# Fitting an antibody to an aromatic patch on a recombinase

An exposed patch of aromatic rings poses a problem of fit: a binder must cover the greasy surfaces closely while accommodating the polar and charged groups around them. Here the patch belongs to a resolvase/invertase-type recombinase catalytic domain-containing protein from Amycolatopsis, and the binder is an antibody Fv. Nothing was measured; all structures and outcomes are computed predictions.

Target: MTEMTWLYNPAERGQSAEAWAIYRELFTKGITAAYIDLNDIGWNGDRQLSLRNFAALWRTYAAAGARHLVVFGGAADGEVAREYAALVPDAVLTVRRV

Starting antibody: VH: QVQLVQSGAEVKKPGASVKVSCKASGYFLFNDFLSWVRQAPGQGLEWMGVIIINIGTEYAQKLQGRVTMTTDTSTSTAYMELRSLRSDDTAVYYCARLKTPSRVVWGQGTTVTVSS VL: DIQMTQSPSSLSASVGDRVTITCRASEDIEYVLSWYQQKPGKAPKLLIYAADKLQTGVPSRFSGSGSGTDFTLTISSLQPEDFATYYCQQLKSPWTFGQGTKLEIK

Folding the sequences together gives this model.
Amino acid sequence: MTEMTWLYNPAERGQSAEAWAIYRELFTKGITAAYIDLNDIGWNGDRQLSLRNFAALWRTYAAAGARHLVVFGGAADGEVAREYAALVPDAVLTVRRV
Amino acid sequence: QVQLVQSGAEVKKPGASVKVSCKASGYFLFNDFLSWVRQAPGQGLEWMGVIIINIGTEYAQKLQGRVTMTTDTSTSTAYMELRSLRSDDTAVYYCARLKTPSRVVWGQGTTVTVSS
Amino acid sequence: DIQMTQSPSSLSASVGDRVTITCRASEDIEYVLSWYQQKPGKAPKLLIYAADKLQTGVPSRFSGSGSGTDFTLTISSLQPEDFATYYCQQLKSPWTFGQGTKLEIK
Repeated sequence: MTEMTWLYNPAERGQSAEAWAIYRELFTKGITAAYIDLNDIGWNGDRQLSLRNFAALWRTYAAAGARHLVVFGGAADGEVAREYAALVPDAVLTVRRV
Repeated sequence: QVQLVQSGAEVKKPGASVKVSCKASGYFLFNDFLSWVRQAPGQGLEWMGVIIINIGTEYAQKLQGRVTMTTDTSTSTAYMELRSLRSDDTAVYYCARLKTPSRVVWGQGTTVTVSS
Repeated sequence: DIQMTQSPSSLSASVGDRVTITCRASEDIEYVLSWYQQKPGKAPKLLIYAADKLQTGVPSRFSGSGSGTDFTLTISSLQPEDFATYYCQQLKSPWTFGQGTKLEIK
């Protein structure tokens, strides 16, 4: 089971204060986490390429021991988040507007 | 198994800058905490800052404005640059990679000497 | 920044002694504290994490306790190889170290 936290904010691009806070909290709890900014992989351009890149990034992070995935989706809301979560085996998705 | 190999010793004059590298020789994890710690001769450990790749940085307050920490993921290398060097910046500089408080690896240290 | 105050700053003891080193945080850091051992010319070695959890490979004579602001490292039966300087570090934010405790073996 992989915990997946999706940070949705249509007004922002890039990293957020919430991602920093969540990542540090997981660290203090001894949970290895990974972070993907969906804007860095072009989610609103070639969607199929973005999905393949997302899956490849997650495979790399999971192989390095990540058990929690934090995604900054920017303007990508919960409907988009479910599309990407389908690429994460056994994902448990939580979407947060930030 | 990850090993961290740091760049060699440096001798600098006051006012110069130094950039110390820290390379992961096994593989480089893009989601790690990369921390820098220094130790002046005969003194204790002093935390300098941490970078979380693609998330952000936090620097020790006394070094804010003089230090920059970066990474190059294509070469699995972290960098620490300290500017406007003073004689009291003479120290051994360590890098450390942390995934959790228990999963920590340290580099071997880099001696930086600042003298006129 | 959170200040970490260790005591004592130095200590001499005999093989077999019970040794206690304390660390006090200027603010509540819950359990987010590590203890390190450092020998001359070497990088620090993690002994204890999360205040009381023993790192893999560290002898069971080392133990940690405390929470909040007051923390203790105990060596239950001092060995010759325990000559070193010991540091606490809080990992809440920023990741400040204590000043260190130099332990000398008689």

Antibody residues carry H: (heavy) or L: (light), numbered sequentially along each chain, and unprefixed residues are the target's. One target helix presents Trp20, Tyr23, Arg24 and Phe27, with Tyr35 on a nearby strand. Each mutant is made from the best design so far and compared with it.

## 1. H:Phe33→Met + L:Val32→Tyr

Q: What happens when CDR-H1 loses a ring and CDR-L1 gains one?

A: The mutant scores below the starting design. Originally H:Phe33 lies against Tyr23 and Phe27, and L:Val32 against Thr28. The mutant cannot be placed reliably, and neither edit can be blamed alone.

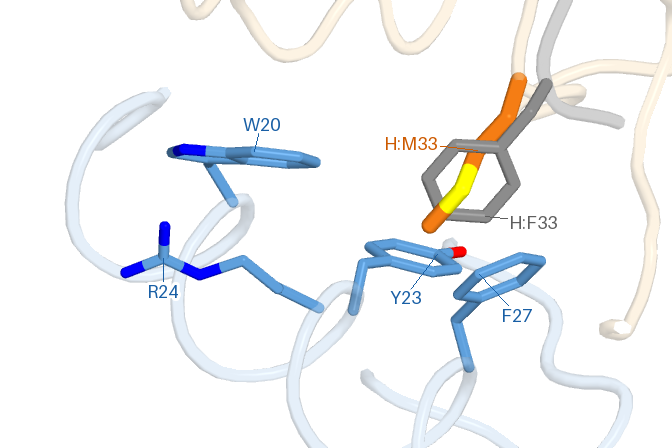
H:Phe33→Met near Trp20, Tyr23, Arg24 and Phe27, with the old side chain gray, the new one orange and target residues blue. Here and below, any dashes link polar atoms that lie close in one sampled model; a bond that most other predictions lack is treated as absent in the text.

## 2. H:Leu98→Ile

Q: Can an isomer stand in for this CDR-H3 leucine?

A: The edit is computed to be highly unfavorable. Leucine rests on Phe27, whereas isoleucine yields no trustworthy binding geometry. Branching nearer the backbone may spoil the fit.

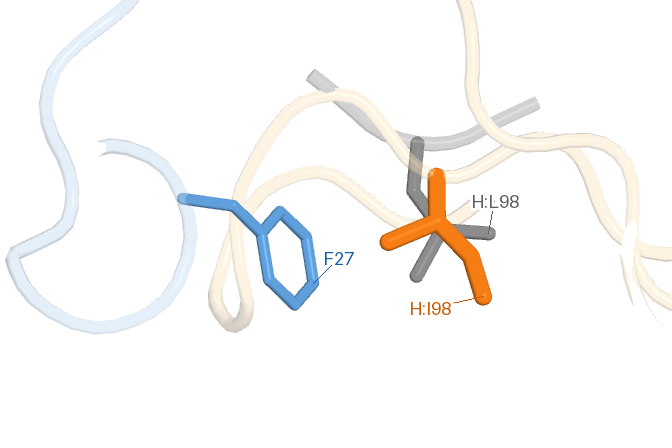
H:Leu98→Ile beside Phe27.

## 3. H:Ile55→Ala

Q: How does CDR-H2 respond to a much smaller side chain?

A: Binding is predicted to be weaker. Isoleucine covers Trp20, Tyr23 and Tyr35, and its backbone hydrogen-bonds to Gln15. Alanine keeps only Trp20, probably leaving too much aromatic surface uncovered.

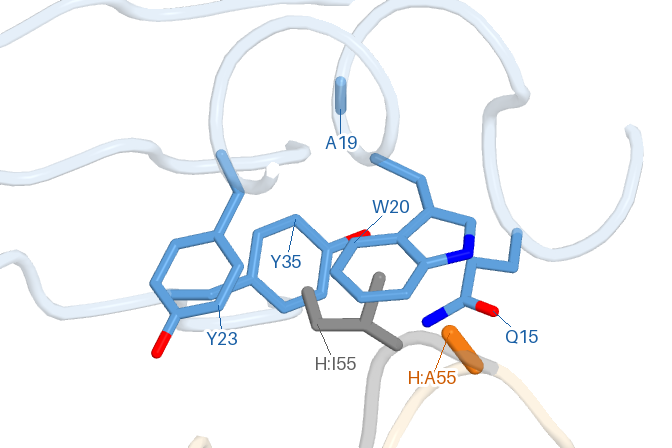
H:Ile55→Ala among Gln15, Trp20, Tyr23 and Tyr35.

## 4. H:Leu98→Ile + L:Val32→Leu

Q: What if the CDR-H3 isomer comes with a larger CDR-L1 residue?

A: This pair scores far below the best design so far. The original residues meet Phe27 and Thr28, but the mutant's position is uncertain. H:Leu98→Ile is already costly alone, so the light-chain edit's effect is unknown.

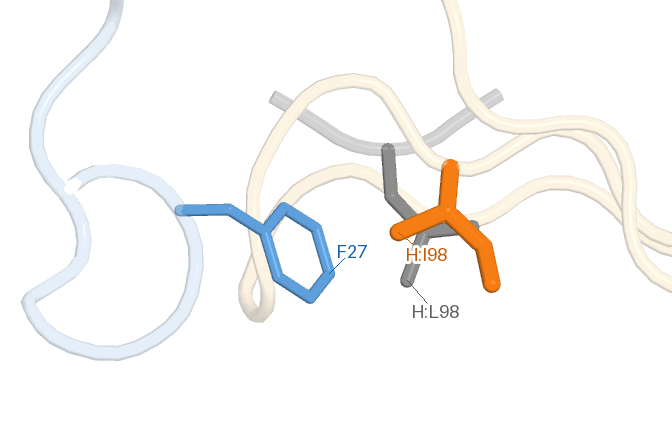
H:Leu98→Ile with Phe27.

## 5. L:Leu91→Ile + L:Ser93→Asn

Q: How do two conservative CDR-L3 edits fare?

A: A much weaker binder is expected. L:Leu91 only grazes Phe27 and Thr28, and L:Ser93 grazes Arg24, yet the mutant has no dependable placement. Such faint contacts do not explain the drop.

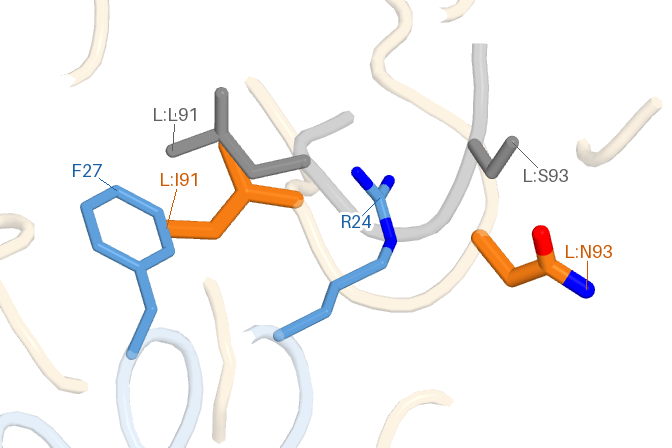
L:Leu91→Ile + L:Ser93→Asn near Arg24 and Phe27.

## 6. H:Pro101→Asp

Q: Does a carboxylate suit CDR-H3?

A: The mutant is predicted to bind far more weakly. Proline sits against Phe27, while aspartate leaves the binding geometry unresolved. Losing proline's rigid, nonpolar ring may matter, as may the new charge.

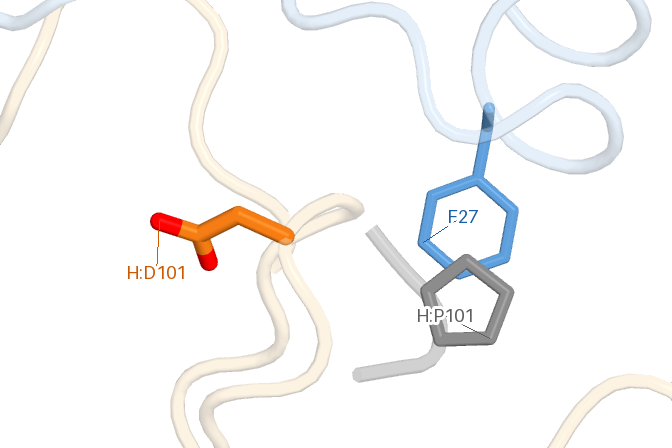
H:Pro101→Asp beside Phe27, with the mutant overlaid on the earlier design's pose.

## 7. H:Ile55→Lys

Q: What does a long, positive side chain do here?

A: It is computed to be unfavorable. Lysine forms salt bridges with Asp37 and Asp40 and still touches Trp20 and Tyr35, but gives up Tyr23 and the Gln15 hydrogen bond. H:Ile52 also loses Tyr23. The charge pairs apparently cannot repay these losses.

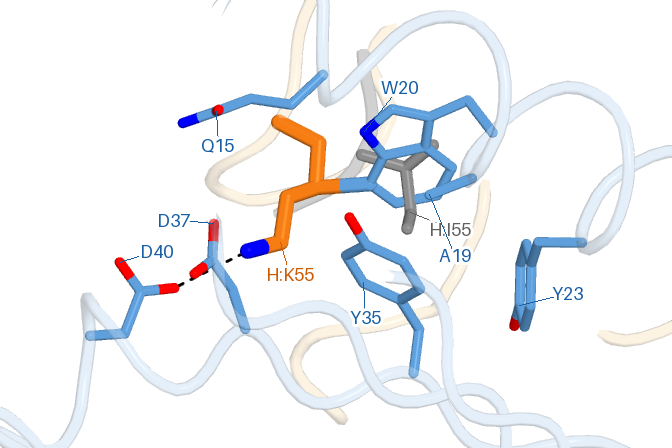
H:Ile55→Lys among Trp20, Tyr23, Tyr35, Asp37 and Asp40.

## 8. H:Ile52→Val

Q: What does trimming one carbon from this CDR-H2 residue do?

A: The mutant scores above the starting design and becomes the best design so far. Valine retains isoleucine's contacts with Trp20 and Tyr23, while H:Glu58 leaves Trp20. The contacts do not explain the gain, though valine may fit more comfortably.

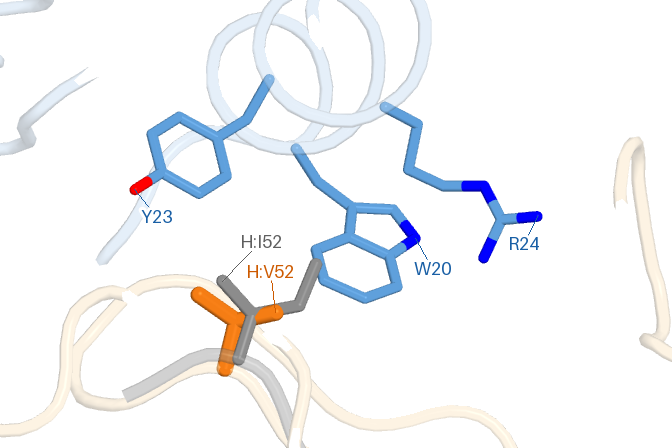
H:Ile52→Val near Trp20, Tyr23 and Arg24.

## 9. H:Phe33→Tyr

Q: Does a hydroxyl on this CDR-H1 ring matter?

A: Predicted binding is about the same, and phenylalanine stays. Tyrosine keeps Tyr23 and Phe27 and adds a hydrogen bond to the Tyr23 backbone, but loses contact with Arg24. These changes may cancel.

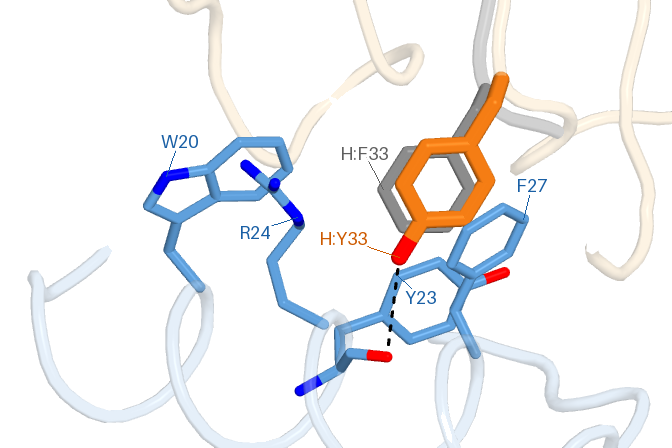
H:Phe33→Tyr near Tyr23, Arg24 and Phe27.

## 10. H:Lys99→Arg

Q: What about exchanging one positive residue for another in CDR-H3?

A: The edit is computed to be neutral and is not kept. Lysine only brushes Phe27, Ile31, Thr32 and Ala64, and arginine only Phe27. Either seems acceptable at this peripheral position.

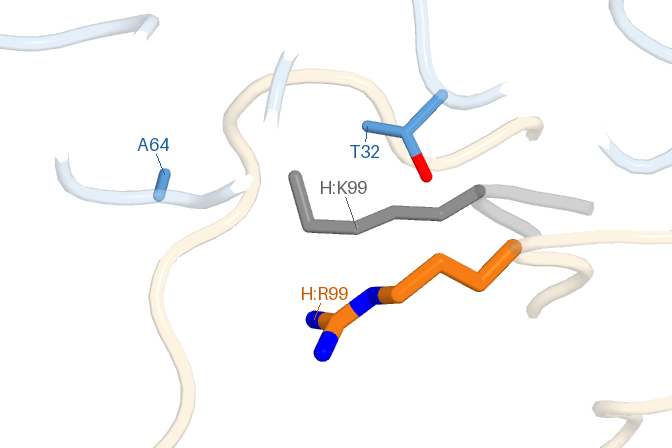
H:Lys99→Arg near Thr32 and Ala64.

## 11. H:Asn31→Val

Q: How does a nonpolar residue compare with this CDR-H1 amide?

A: The two score about level, so asparagine remains. Valine keeps Ala34 and trades a backbone hydrogen bond with Tyr23 for contact with Thr32, apparently an even exchange.

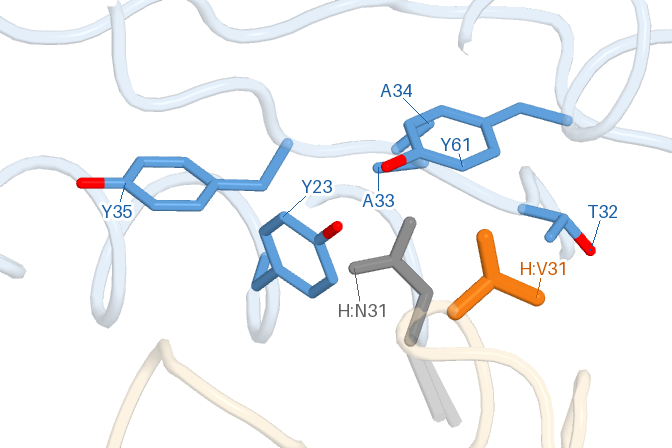
H:Asn31→Val near Tyr23, Thr32 and Ala34.

## 12. H:Ile55→Val + H:Thr57→Gln

Q: What follows from shortening one CDR-H2 residue and lengthening another?

A: The mutant is expected to be a stronger binder, and both edits carry forward. Valine loses the Gln15 hydrogen bond but, unlike alanine or lysine, still covers Trp20, Tyr23 and Tyr35. Glutamine, like threonine, merely skims Trp20. H:Val50 gains contact with Trp20, and H:Phe30 with Ala64. The loop may sit more snugly, but the credit cannot be divided.

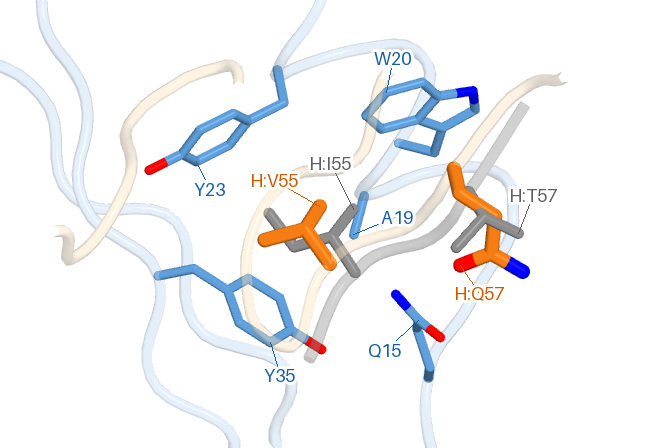
H:Ile55→Val + H:Thr57→Gln near Trp20, Tyr23 and Tyr35.

## 13. H:Thr100→Pro

Q: How does CDR-H3 take a second proline?

A: It scores below the best design so far. Threonine touches Gly30, and proline adds Phe27 and Ile31. However, H:Pro101 and L:Leu91 both lose Phe27, suggesting that the newcomer displaces better-fitting partners.

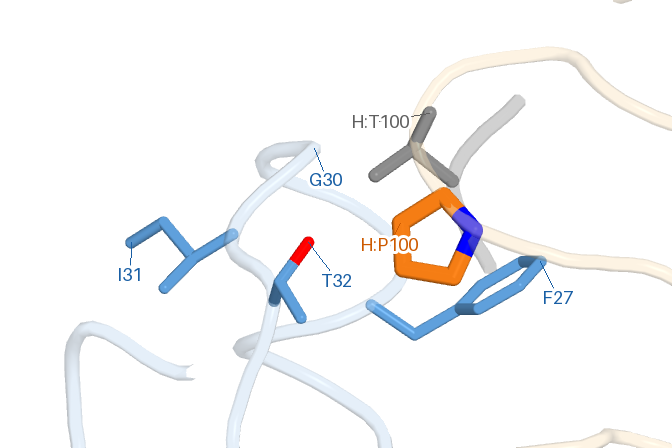
H:Thr100→Pro near Phe27, Gly30 and Ile31.

## 14. H:Asn31→Ile + H:Gly56→Tyr

Q: What does extra bulk in CDR-H1 and CDR-H2 bring?

A: The mutant is predicted to bind more weakly. Isoleucine trades asparagine's Tyr23 contact and hydrogen bond to the Ala33 backbone for Thr32, Ala34, Tyr61, Ala64 and Ala66. Tyrosine leans on Trp20, which glycine hardly reaches, while H:Val50 and H:Val55 lose that ring. Crowding is plausible, though neither edit is tested alone.

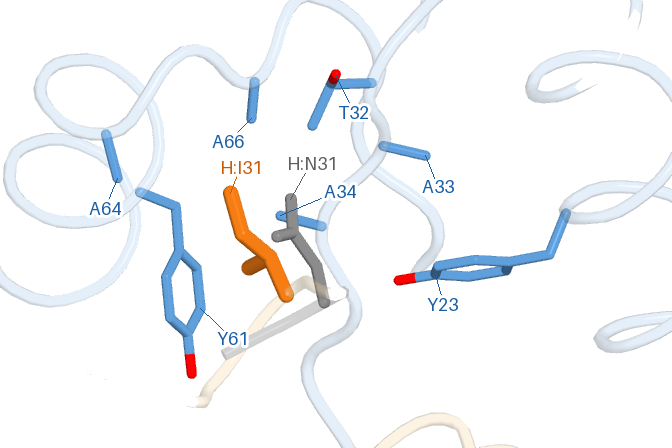
H:Asn31→Ile near Tyr23, Thr32, Ala34, Tyr61 and Ala64.

## 15. H:Asn54→Lys

Q: How does lysine fare at this CDR-H2 position?

A: Tighter binding is predicted, and the edit is kept. A backbone hydrogen bond to Gln15 gives way to contact with Tyr35 and a salt bridge with Asp40. Unlike lysine at H:55, this one leaves the neighboring valine to cover the aromatic rings, which probably lets the charge pair pay off.

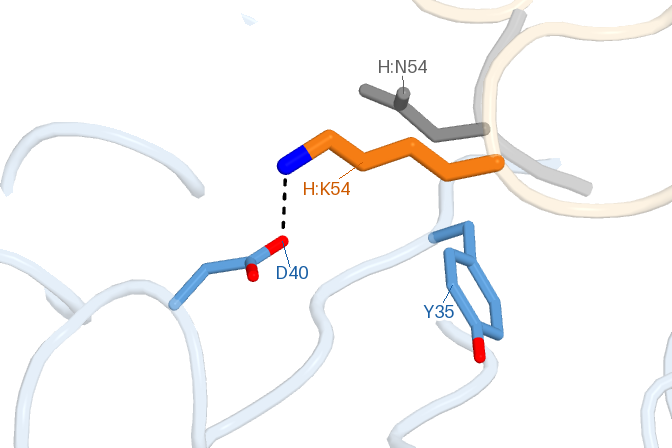
H:Asn54→Lys with Tyr35 and Asp40.

## 16. H:Pro101→Ile

Q: Can another nonpolar residue replace this proline?

A: The edit is computed to be strongly unfavorable. Isoleucine keeps Phe27 and adds Thr28, but H:Asn31 loses Ala34, H:Lys54 loses Tyr35 and H:Val55 loses Ala19. Since aspartate also fares badly, proline's hold on the loop's shape may be what counts.

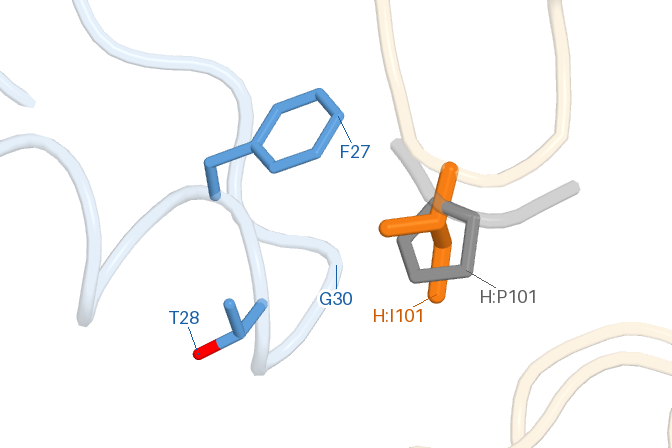
H:Pro101→Ile near Phe27, Thr28 and Gly30.

## 17. H:Lys99→Leu

Q: What happens when this CDR-H3 position loses its charge?

A: A weaker binder is expected, so lysine stays. Both residues graze Phe27 and Thr32, leucine misses Ala64, and H:Glu58 gains a salt bridge with Arg24. These contacts explain little, but arginine's neutral result suggests a preference for a long, positive side chain.

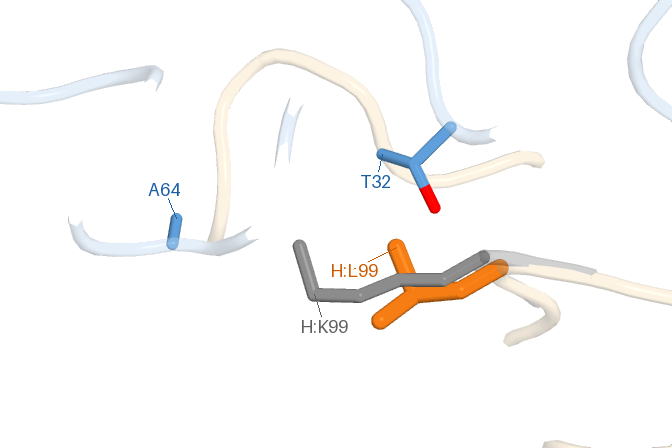
H:Lys99→Leu near Thr32 and Ala64.

## The resulting design

Mutant 15 is the best overall, carrying H:Ile52→Val + H:Asn54→Lys + H:Ile55→Val + H:Thr57→Gln, all in CDR-H2. It scores far above the start, with moderate confidence in its modelled interface.

Final antibody: VH: QVQLVQSGAEVKKPGASVKVSCKASGYFLFNDFLSWVRQAPGQGLEWMGVIVIKVGQEYAQKLQGRVTMTTDTSTSTAYMELRSLRSDDTAVYYCARLKTPSRVVWGQGTTVTVSS VL: DIQMTQSPSSLSASVGDRVTITCRASEDIEYVLSWYQQKPGKAPKLLIYAADKLQTGVPSRFSGSGSGTDFTLTISSLQPEDFATYYCQQLKSPWTFGQGTKLEIK

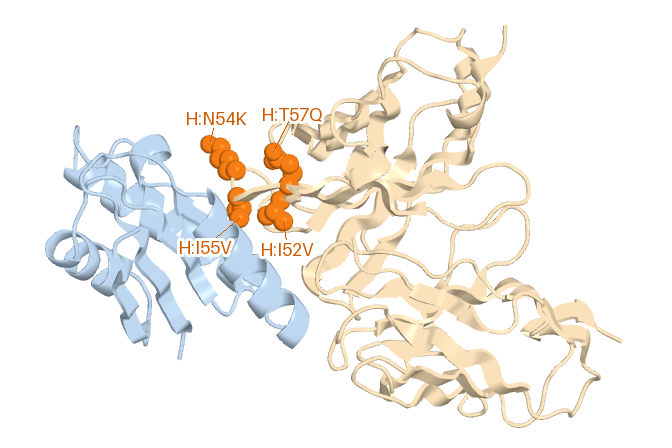
The final complex, with the target pale blue, the antibody pale orange and side chains that differ from the start as orange spheres.

## What this target wants

The predictions favor compact nonpolar cover for the aromatic patch: valines at H:50, H:52 and H:55 against Trp20, with the latter two also meeting Tyr23. Phenylalanine or tyrosine at H:33 spans Tyr23 and Phe27. Around Phe27, they favor keeping H:Leu98 and H:Pro101, alongside L:Leu91 and L:Trp95. Positive charge suits H:54, within reach of Asp40, and H:99.

They disfavor alanine or lysine at H:55, isoleucine at H:98, proline at H:100, and aspartate or isoleucine at H:101. New contacts tend not to help when they cost neighboring residues their hold on the target's rings.